User: The starting design is an antibody Fv against small redox-active disulfide protein 2 from Prolixibacteraceae, possibly just one domain of it. How does it sit?

Target: MEIEVLGPGCVRCRGLDSRVRKAVAELQLDARVTKVEDLTEIMRLGILQTPGLVIDGKVVMSGKLPTYTELKEFLKQYQLENL

Starting Fv: VH: QVQLPESGPRLVKPSETLSLTCSVSGESISNDTILWTWIRQHPGKGLEWIGNIIYSGLSLYSPSLKTRLTISIDTSKNQFYLRLNSATAADTAVYYCARQREKDLPFVFILTGLDVWGQGTTVTVSS VL: DIVMTQSPLSLPVTPGEPASISCRSSQSLLLFYSLNKLDWYLQKPGQSPQLLIYLASKRFSGVPDRFSGSGSGTYFTLKISRVEAEDVGVYYCMQSLQLELTFGQGTKVEIK

Folding the sequences together gives this model.
């Protein structure tokens, strides 16, 4: 699972990155988490509003900052729907 | 009501530059939830995406056209533009501008369909 | 590139009868929560394309309820429950999973 956290390094973007890394560890997901901060690459990935989250090349969150509980439940559901 | 009229020369000579304007009315081109788009349709053929641009000037181009293509935006005039250098007969088409905008869903703002189109302008590349 | 393939390419219809058009994608258009980044457009003779269906199954504002979309993943269907004379034109599916948009070849619907 390739997870990309998108944004130009703002507080909300760093918050999402931290929550994603924590959720991956807690759920024991086999995932690589990377940052994307280049605005042209963010647009090419289909995100107009940051922070964004892209999993395996698909936009799954944009312009929103979920709670940790919401993010965990989202990642669990995404994994089940994409098996 | 949002409208996207296209304008520009209808006849372009081979090797010259094809230049079109999309004038946006009924909405600000500076809206950060909108992707402004150029589409073309060759005679008797289907629809082909050319490229897009957002209010900041960031743009994506079709790989087949990107070496000749510039899309630009002027927020003070509420317009965006298409410039295609070194025109050939293969560039003869109806050119449309269109918009794609974000939809607010539980976890995501996602880009959805091309919900407003211009009327189209025919450009012929011929000597 | 995501390739979009429509069938049939030509569809003669009788007014009052149902019609169905299919669209296949070379890769899945599914996001989570059953969202599929697939649209349907109609281009009536001499007009610009108009949006009919977005996210595979959602009717755009002002589109009659005789139009419906269904499908998921790589296979999608547009249905017209009772064809009317005003429904003639070329129907296109389009993927928007990538910002590099791609359209199907089109299905020409005409009265026989």
């Amino acid at each position: 699972m390739e997870i990309e956290v998108l944004g130009p390094g703002c507080v909300r973007c760093r918050g999402l990155d931290s929550r994603v890394r924590k959720a991956v560890a807690e759920l024991q997901l086999d995932a690589r988490v990377t940052k994307v901060e280049d605005l042209t690459e963010i647009m090419r990935l289909g995100i107009l509003q940051t922070p964004g989250l892209v999993i395996d090349g698909k936009v799954v969150m944009s312009g929103k900052l979920p709670t940790y509980t919401e993010l965990k439940e989202f990642l669990k559901q995404y994994q089940l729907e994409n098996l | 009501q949002v409208q996207l009229p296209e304008s520009g020369p209808r006849l372009v000579k081979p090797s010259e530059t094809l230049s079109l304007t999309c004038s946006v009315s009924g909405e600000s081109i500076s809206n950060d939830t909108i992707l402004w788009t150029w589409i073309r349709q060759h005679p008797g053929k289907g629809l082909e995406w050319i490229g897009n641009i957002i209010y900041s000037g960031l743009s994506l181009y079709s790989p087949s056209l990107k070496t000749r293509l510039t899309i630009s935006i002027d927020t003070s005039k509420n317009q965006f533009y298409l410039r295609l250098n070194s025109a050939t007969a293969a560039d003869t088409a109806v050119y449309y501008c269109a918009r794609q905008r974000e939809k607010d869903l539980p976890f995501v703002f996602i880009l959805t369909g091309l919900d407003v189109w211009g009327q189209g302008t025919t450009v012929t590349v011929s000597s | 590139d995501i390739v979009m393939t429509q069938s049939p390419l030509s569809l003669p219809v009788t007014p009052g009868e149902p019609a169905s058009i299919s669209c296949r994608s070379s890769q899945s258009l599914l996001l989570f929560y059953s969202l599929n980044k697939l649209d349907w457009y109609l281009q009536k003779p001499g007009q610009s394309p108009q949006l009919l269906i977005y996210l595979a199954s959602k009717r755009f504002s002002g589109v009659p309820d005789r139009f419906s979309g269904s499908g998921s993943g790589t296979y999608f269907t547009l249905k017209i429950s009772r064809v009317e004379a005003e429904d003639v034109g070329v129907y296109y599916c389009m993927q928007s999973l990538q910002l590099e948009l791609t359209f199907g070849q089109g299905t020409k619907v005409e009265i026989k």

Model: The prediction finds no reliable placement for it. All structures and outcomes here are computed, not measured. Numbering is sequential along each chain; binder residues carry VH or VL, and the rest are the target's.

User: What does VH E102I do?

Model: Predicted binding is reduced. This CDR-H3 mutation trades an acid for a hydrophobic side chain, but neither version docks convincingly, so contacts cannot explain it.

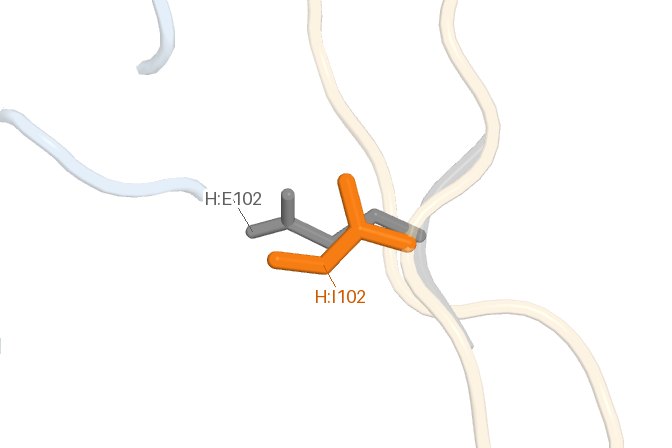
VH E102I, old side chain gray and new orange, with the old binder overlaid on the new pose and no target residue (otherwise blue) near enough to draw. Throughout, dashed lines are the polar contacts of just the one model drawn; only those that persist from model to model count as bonds in the text.

User: And VH V108L + VH F109Q + VL L31M?

Model: Predicted binding is greatly improved, making this the running best. The Fv now has a defined position. In CDR-H3, VH L108 rests on the strand residues M61 and S62, while VH Q109 lies against Q49 and hydrogen-bonds with S62, including backbone to backbone. VL M31 in CDR-L1 grazes V59. Glutamine plausibly suits this partly polar spot, but no mutation can be credited alone.

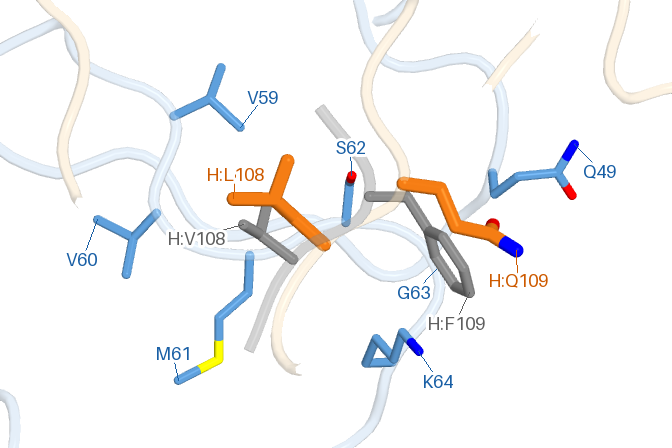
VH F109Q and VH V108L, with target Q49 and V59 through K64.

User: What about VH L105E + VH P106D + VL Y33F?

Model: Predicted binding is sharply reduced, and the placement becomes uncertain. Previously, VH L105 made a backbone hydrogen bond to K64, VH P106 brushed K64, and VL Y33 lay against F74 while hydrogen-bonding to the V60 backbone. Phenylalanine lacks the hydroxyl for that bond, and losing proline may loosen CDR-H3, though the causes cannot be separated.

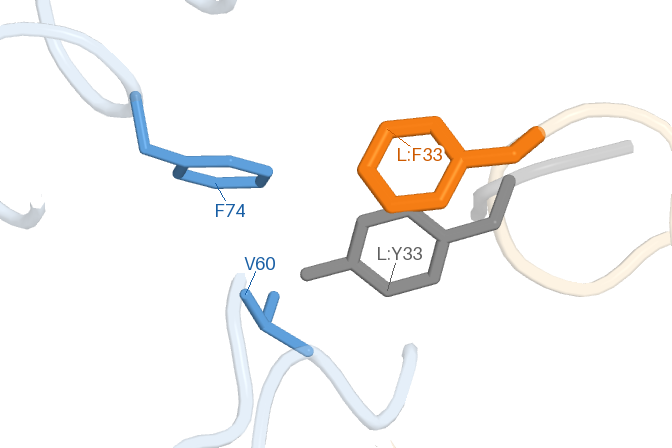
VL Y33F overlaid on the earlier design's pose, with target V60 and F74.

User: How does VL E100V fare?

Model: It leaves predicted binding greatly reduced. VL E100 in CDR-L3 forms a salt bridge with the helix residue R44. Valine cannot, and the Fv no longer docks reliably, suggesting that this charge pair anchors it.

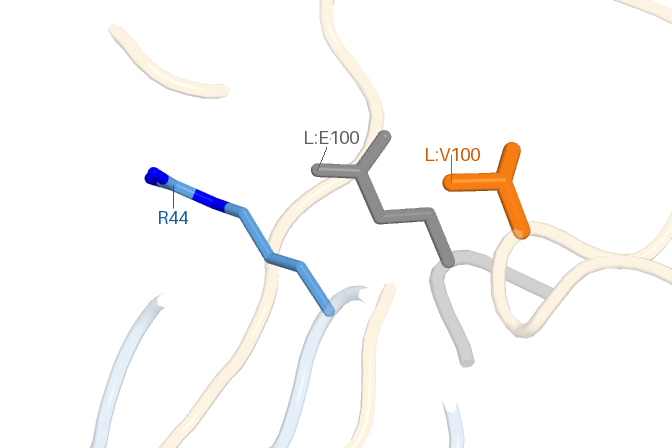
VL E100V, with target R44.

User: What happens with VL F32M?

Model: Predicted binding is improved, and the mutation is carried forward. In CDR-L1, the phenylalanine contacts K58, V60, F74 and Y78. Methionine keeps all but F74, and VH L108 loses S62. These losses do not explain the gain; perhaps a flexible side chain fits more easily between strand and helix.

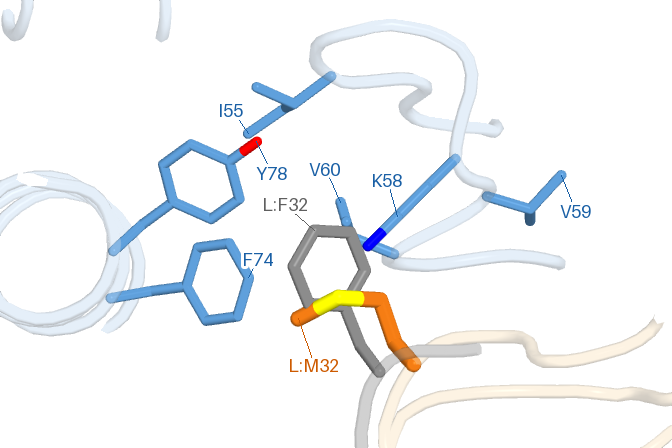
VL F32M, with target I55, K58, V59, V60, F74 and Y78.

User: And VH F107Y?

Model: This variant becomes the running best, with improved predicted binding. Tyrosine preserves this CDR-H3 position's contact with M61 and its backbone pairing with S62, and also reaches F74. That added aromatic contact may account for the gain.

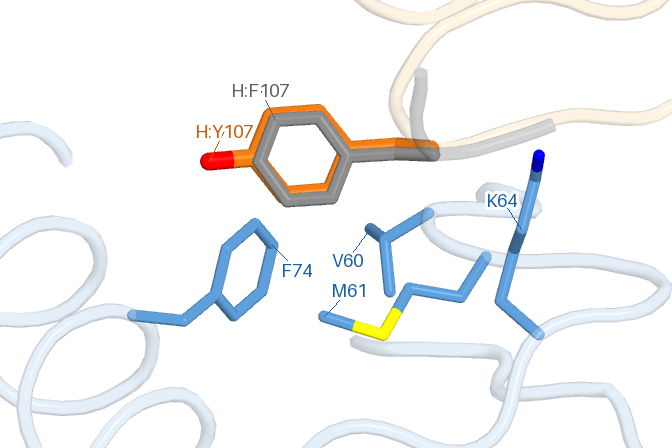
VH F107Y, with target V60, M61, K64 and F74.

User: What about VH D32A + VH Y107F + VL L99G?

Model: Predicted binding is improved, so all three carry forward. VH A32 in CDR-H1 keeps the aspartate's backbone hydrogen bond to Q49. VH F107 gives up F74, and VL Y33 loses its packing against V60. In CDR-L3, VL G99 exchanges leucine's contacts with M43 and G46 for a backbone-to-backbone hydrogen bond with R44. Glycine may let the loop approach more closely. Since tyrosine is favored at VH 107 when tested alone, the other mutations may be offsetting its removal.

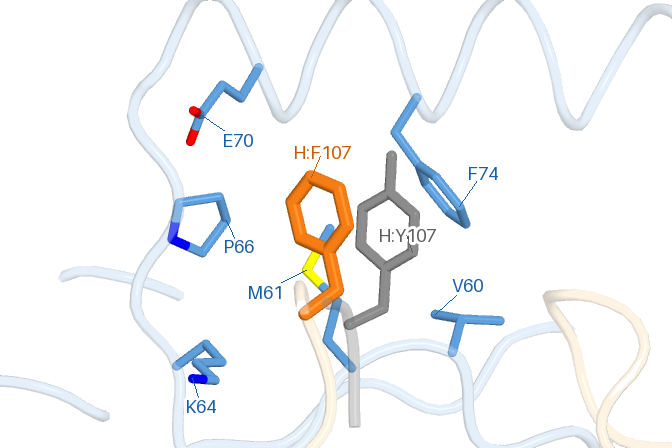
VH Y107F, with target V60, M61, K64, P66, E70 and F74.

User: How does VH E102A compare?

Model: Predicted binding is reduced. The glutamate lies along the loop residues L48 and Q49 and hydrogen-bonds to Q49, whereas alanine only skims L48. VH F107 gains P66 and E70, but VH I54 loses L48, and both the VH D104 salt bridge and the VH L105 hydrogen bond to K64 disappear. A long polar side chain seems to help hold this region together.

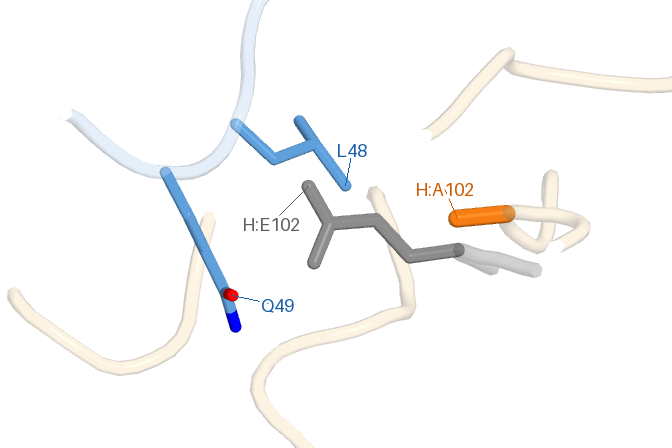
VH E102A, with target L48 and Q49.

User: And VH L60G?

Model: The result is greatly reduced predicted binding. This CDR-H2 leucine sits against M43 and R44, while glycine scarcely reaches M43. The Fv shifts, gaining VL contacts with M61 and K58 but losing the hydrogen bonds from VH A32 to Q49 and VH F107 to S62. Leucine's bulk probably braces the Fv against the helix.

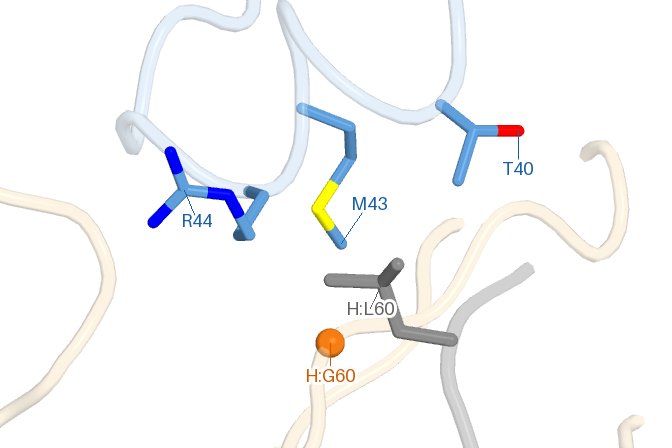
VH L60G, with target T40, M43 and R44.

User: What does VH F107S do?

Model: Predicted binding is reduced. Serine maintains the backbone pairing with S62 but loses M61. VL Y33 regains V60, and VH K66 moves away from the similarly charged R44, yet neither compensates. Covering M61 with a ring appears to matter.

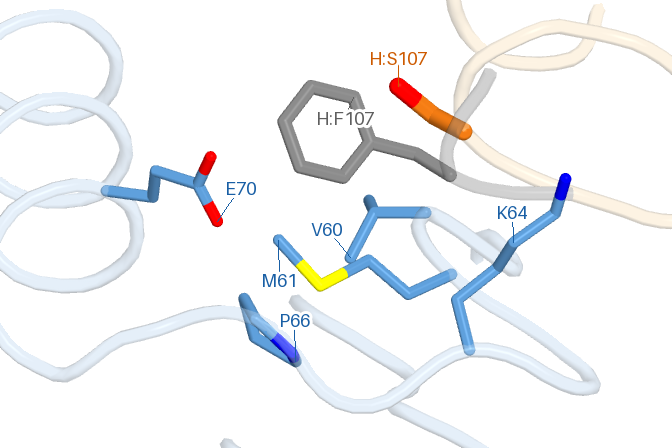
VH F107S, with target V60, M61, K64, P66 and E70.

User: What about VH S59L?

Model: Predicted binding is essentially unchanged, so serine stays. In CDR-H2 it only brushes M43, and leucine adds just a glancing contact with T40. The position seems too peripheral for extra bulk to help.

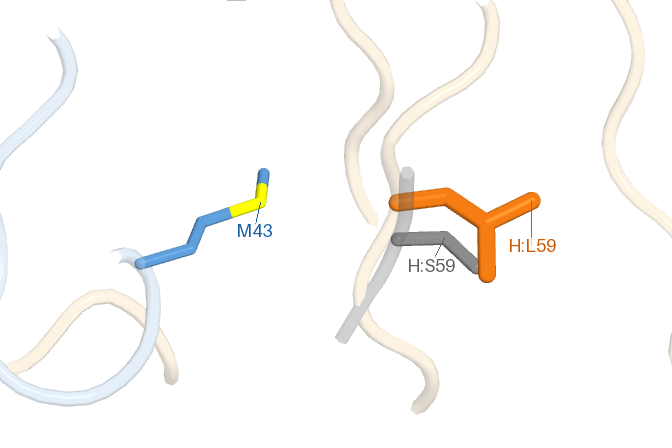
VH S59L, with target M43.

User: And VH L35R + VH N52Y + VH E102A?

Model: Together they give reduced predicted binding. VH R35 in CDR-H1 contacts L48 as leucine does, and VH Y52 in CDR-H2 presses on M43, which asparagine only grazes. VH I54 moves from L48 to M43. VH A102 again loses the Q49 hydrogen bond, although VH Q109 gains one, and the salt bridge from VL E100 to R44 breaks. VH E102A is unfavorable alone, so the others' effects remain unclear.

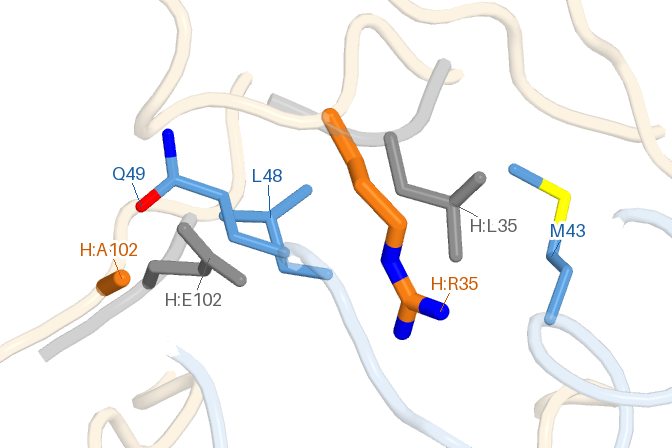
VH E102A and VH L35R, with target M43, L48 and Q49.

User: How about VH T33N + VH N52Y + VH S59A?

Model: Here predicted binding is reduced. VH N33 stays at the fringe of L48 and Q49, and VH A59 at that of M43, like the residues they replace. VH Y52 again presses on M43, while VH L111 loses L48 and the R44 salt bridge breaks. Both variants with VH Y52 lose that bridge, hinting that the ring displaces it, though this mutation is never tested alone.

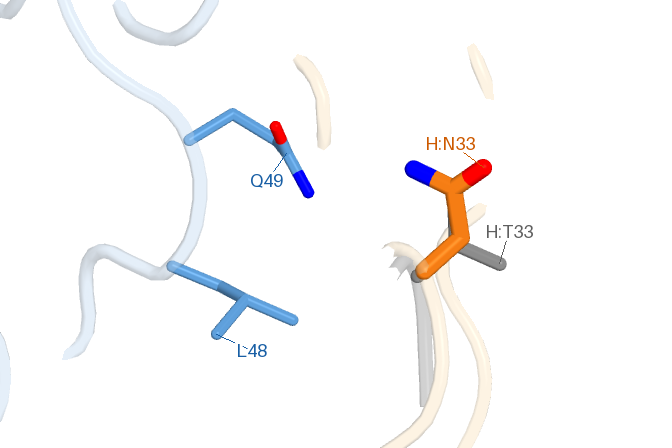
VH T33N, with target L48 and Q49.

User: What happens with VL L97R?

Model: Predicted binding is reduced. This CDR-L3 leucine lightly touches L45 and G46; arginine instead hydrogen-bonds to the G57 backbone, and VL Y33 regains V60. The contacts offer no clear explanation, though positive charge near K58 may be unfavorable.

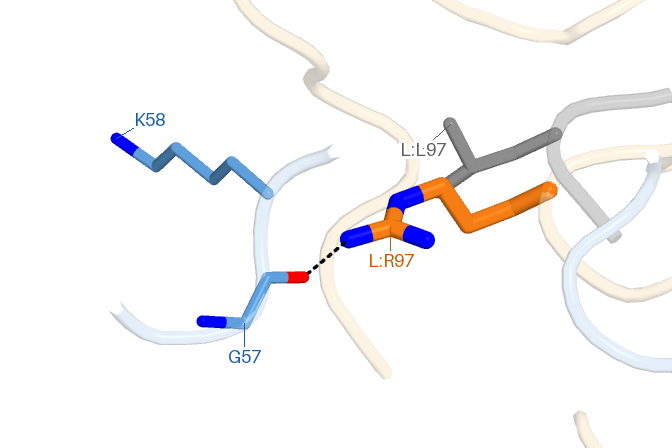
VL L97R, with target G57 and K58.

User: And VH L35Y?

Model: Predicted binding is strongly reduced. Tyrosine keeps leucine's contact with L48, adds one with M43 and hydrogen-bonds to the M43 backbone, but VH L105 loses its bond to K64. The added contacts do not explain the drop; the larger ring may crowd the site.

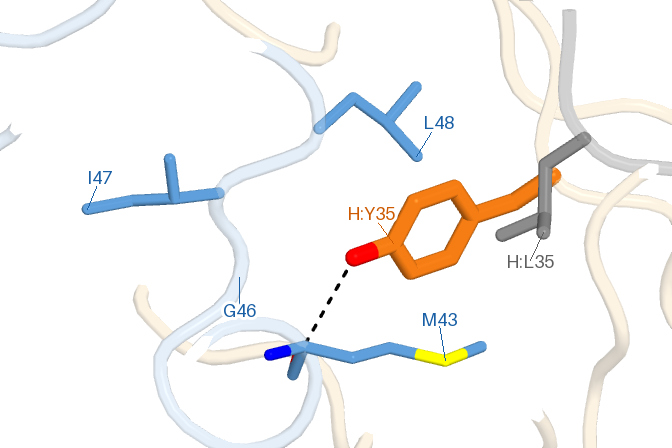
VH L35Y, with target M43, G46, I47 and L48.

User: Which design is best overall?

Model: The one with VH D32A + VH V108L + VH F109Q + VL L31M + VL F32M + VL L99G. Its predicted binding is greatly improved over the start, and its interface is confidently modelled.

Final Fv: VH: QVQLPESGPRLVKPSETLSLTCSVSGESISNATILWTWIRQHPGKGLEWIGNIIYSGLSLYSPSLKTRLTISIDTSKNQFYLRLNSATAADTAVYYCARQREKDLPFLQILTGLDVWGQGTTVTVSS VL: DIVMTQSPLSLPVTPGEPASISCRSSQSLLMMYSLNKLDWYLQKPGQSPQLLIYLASKRFSGVPDRFSGSGSGTYFTLKISRVEAEDVGVYYCMQSLQGELTFGQGTKVEIK

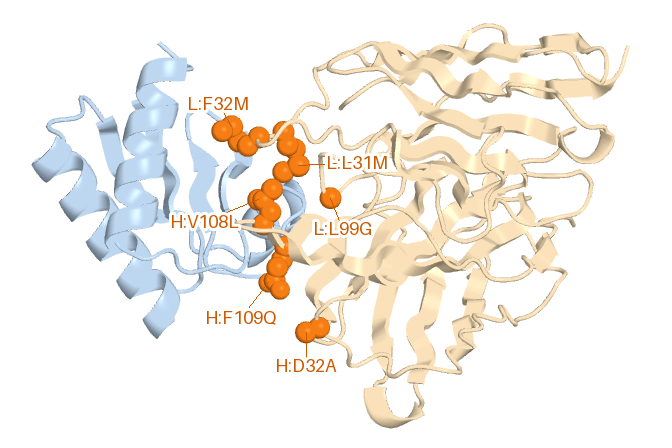
The final complex, target pale blue and binder pale orange, with side chains that differ from the start as orange spheres.

User: What does this target want from a binder?

Model: At the helix bearing M43 and R44, the predictions favor an acid at VL 100 and leucine's bulk at VH 60. The best design also places VH L58 against L39, T40 and M43, and VL G99 against the R44 backbone. At the L48 and Q49 loop, they favor leucine at VH 35 and hydrogen-bonding glutamate at VH 102.

Along the strand, they favor an aromatic residue at VH 107 over M61, and flexible methionine at VL 32 against V60, F74 and Y78. VH F107 and VH Q109 pair with the S62 backbone, VH L108 covers M61, VL Y33 bonds to V60, and VH D104 and VH L105 hold K64, though most of these roles are not tested singly.

The predictions argue against removing either acid at VL 100 or VH 102, stripping the side chain from VH 60, or placing serine at VH 107, tyrosine at VH 35 or arginine at VL 97. Tyrosine at VH 52 is suspect, and added contacts alone do not ensure better predicted binding.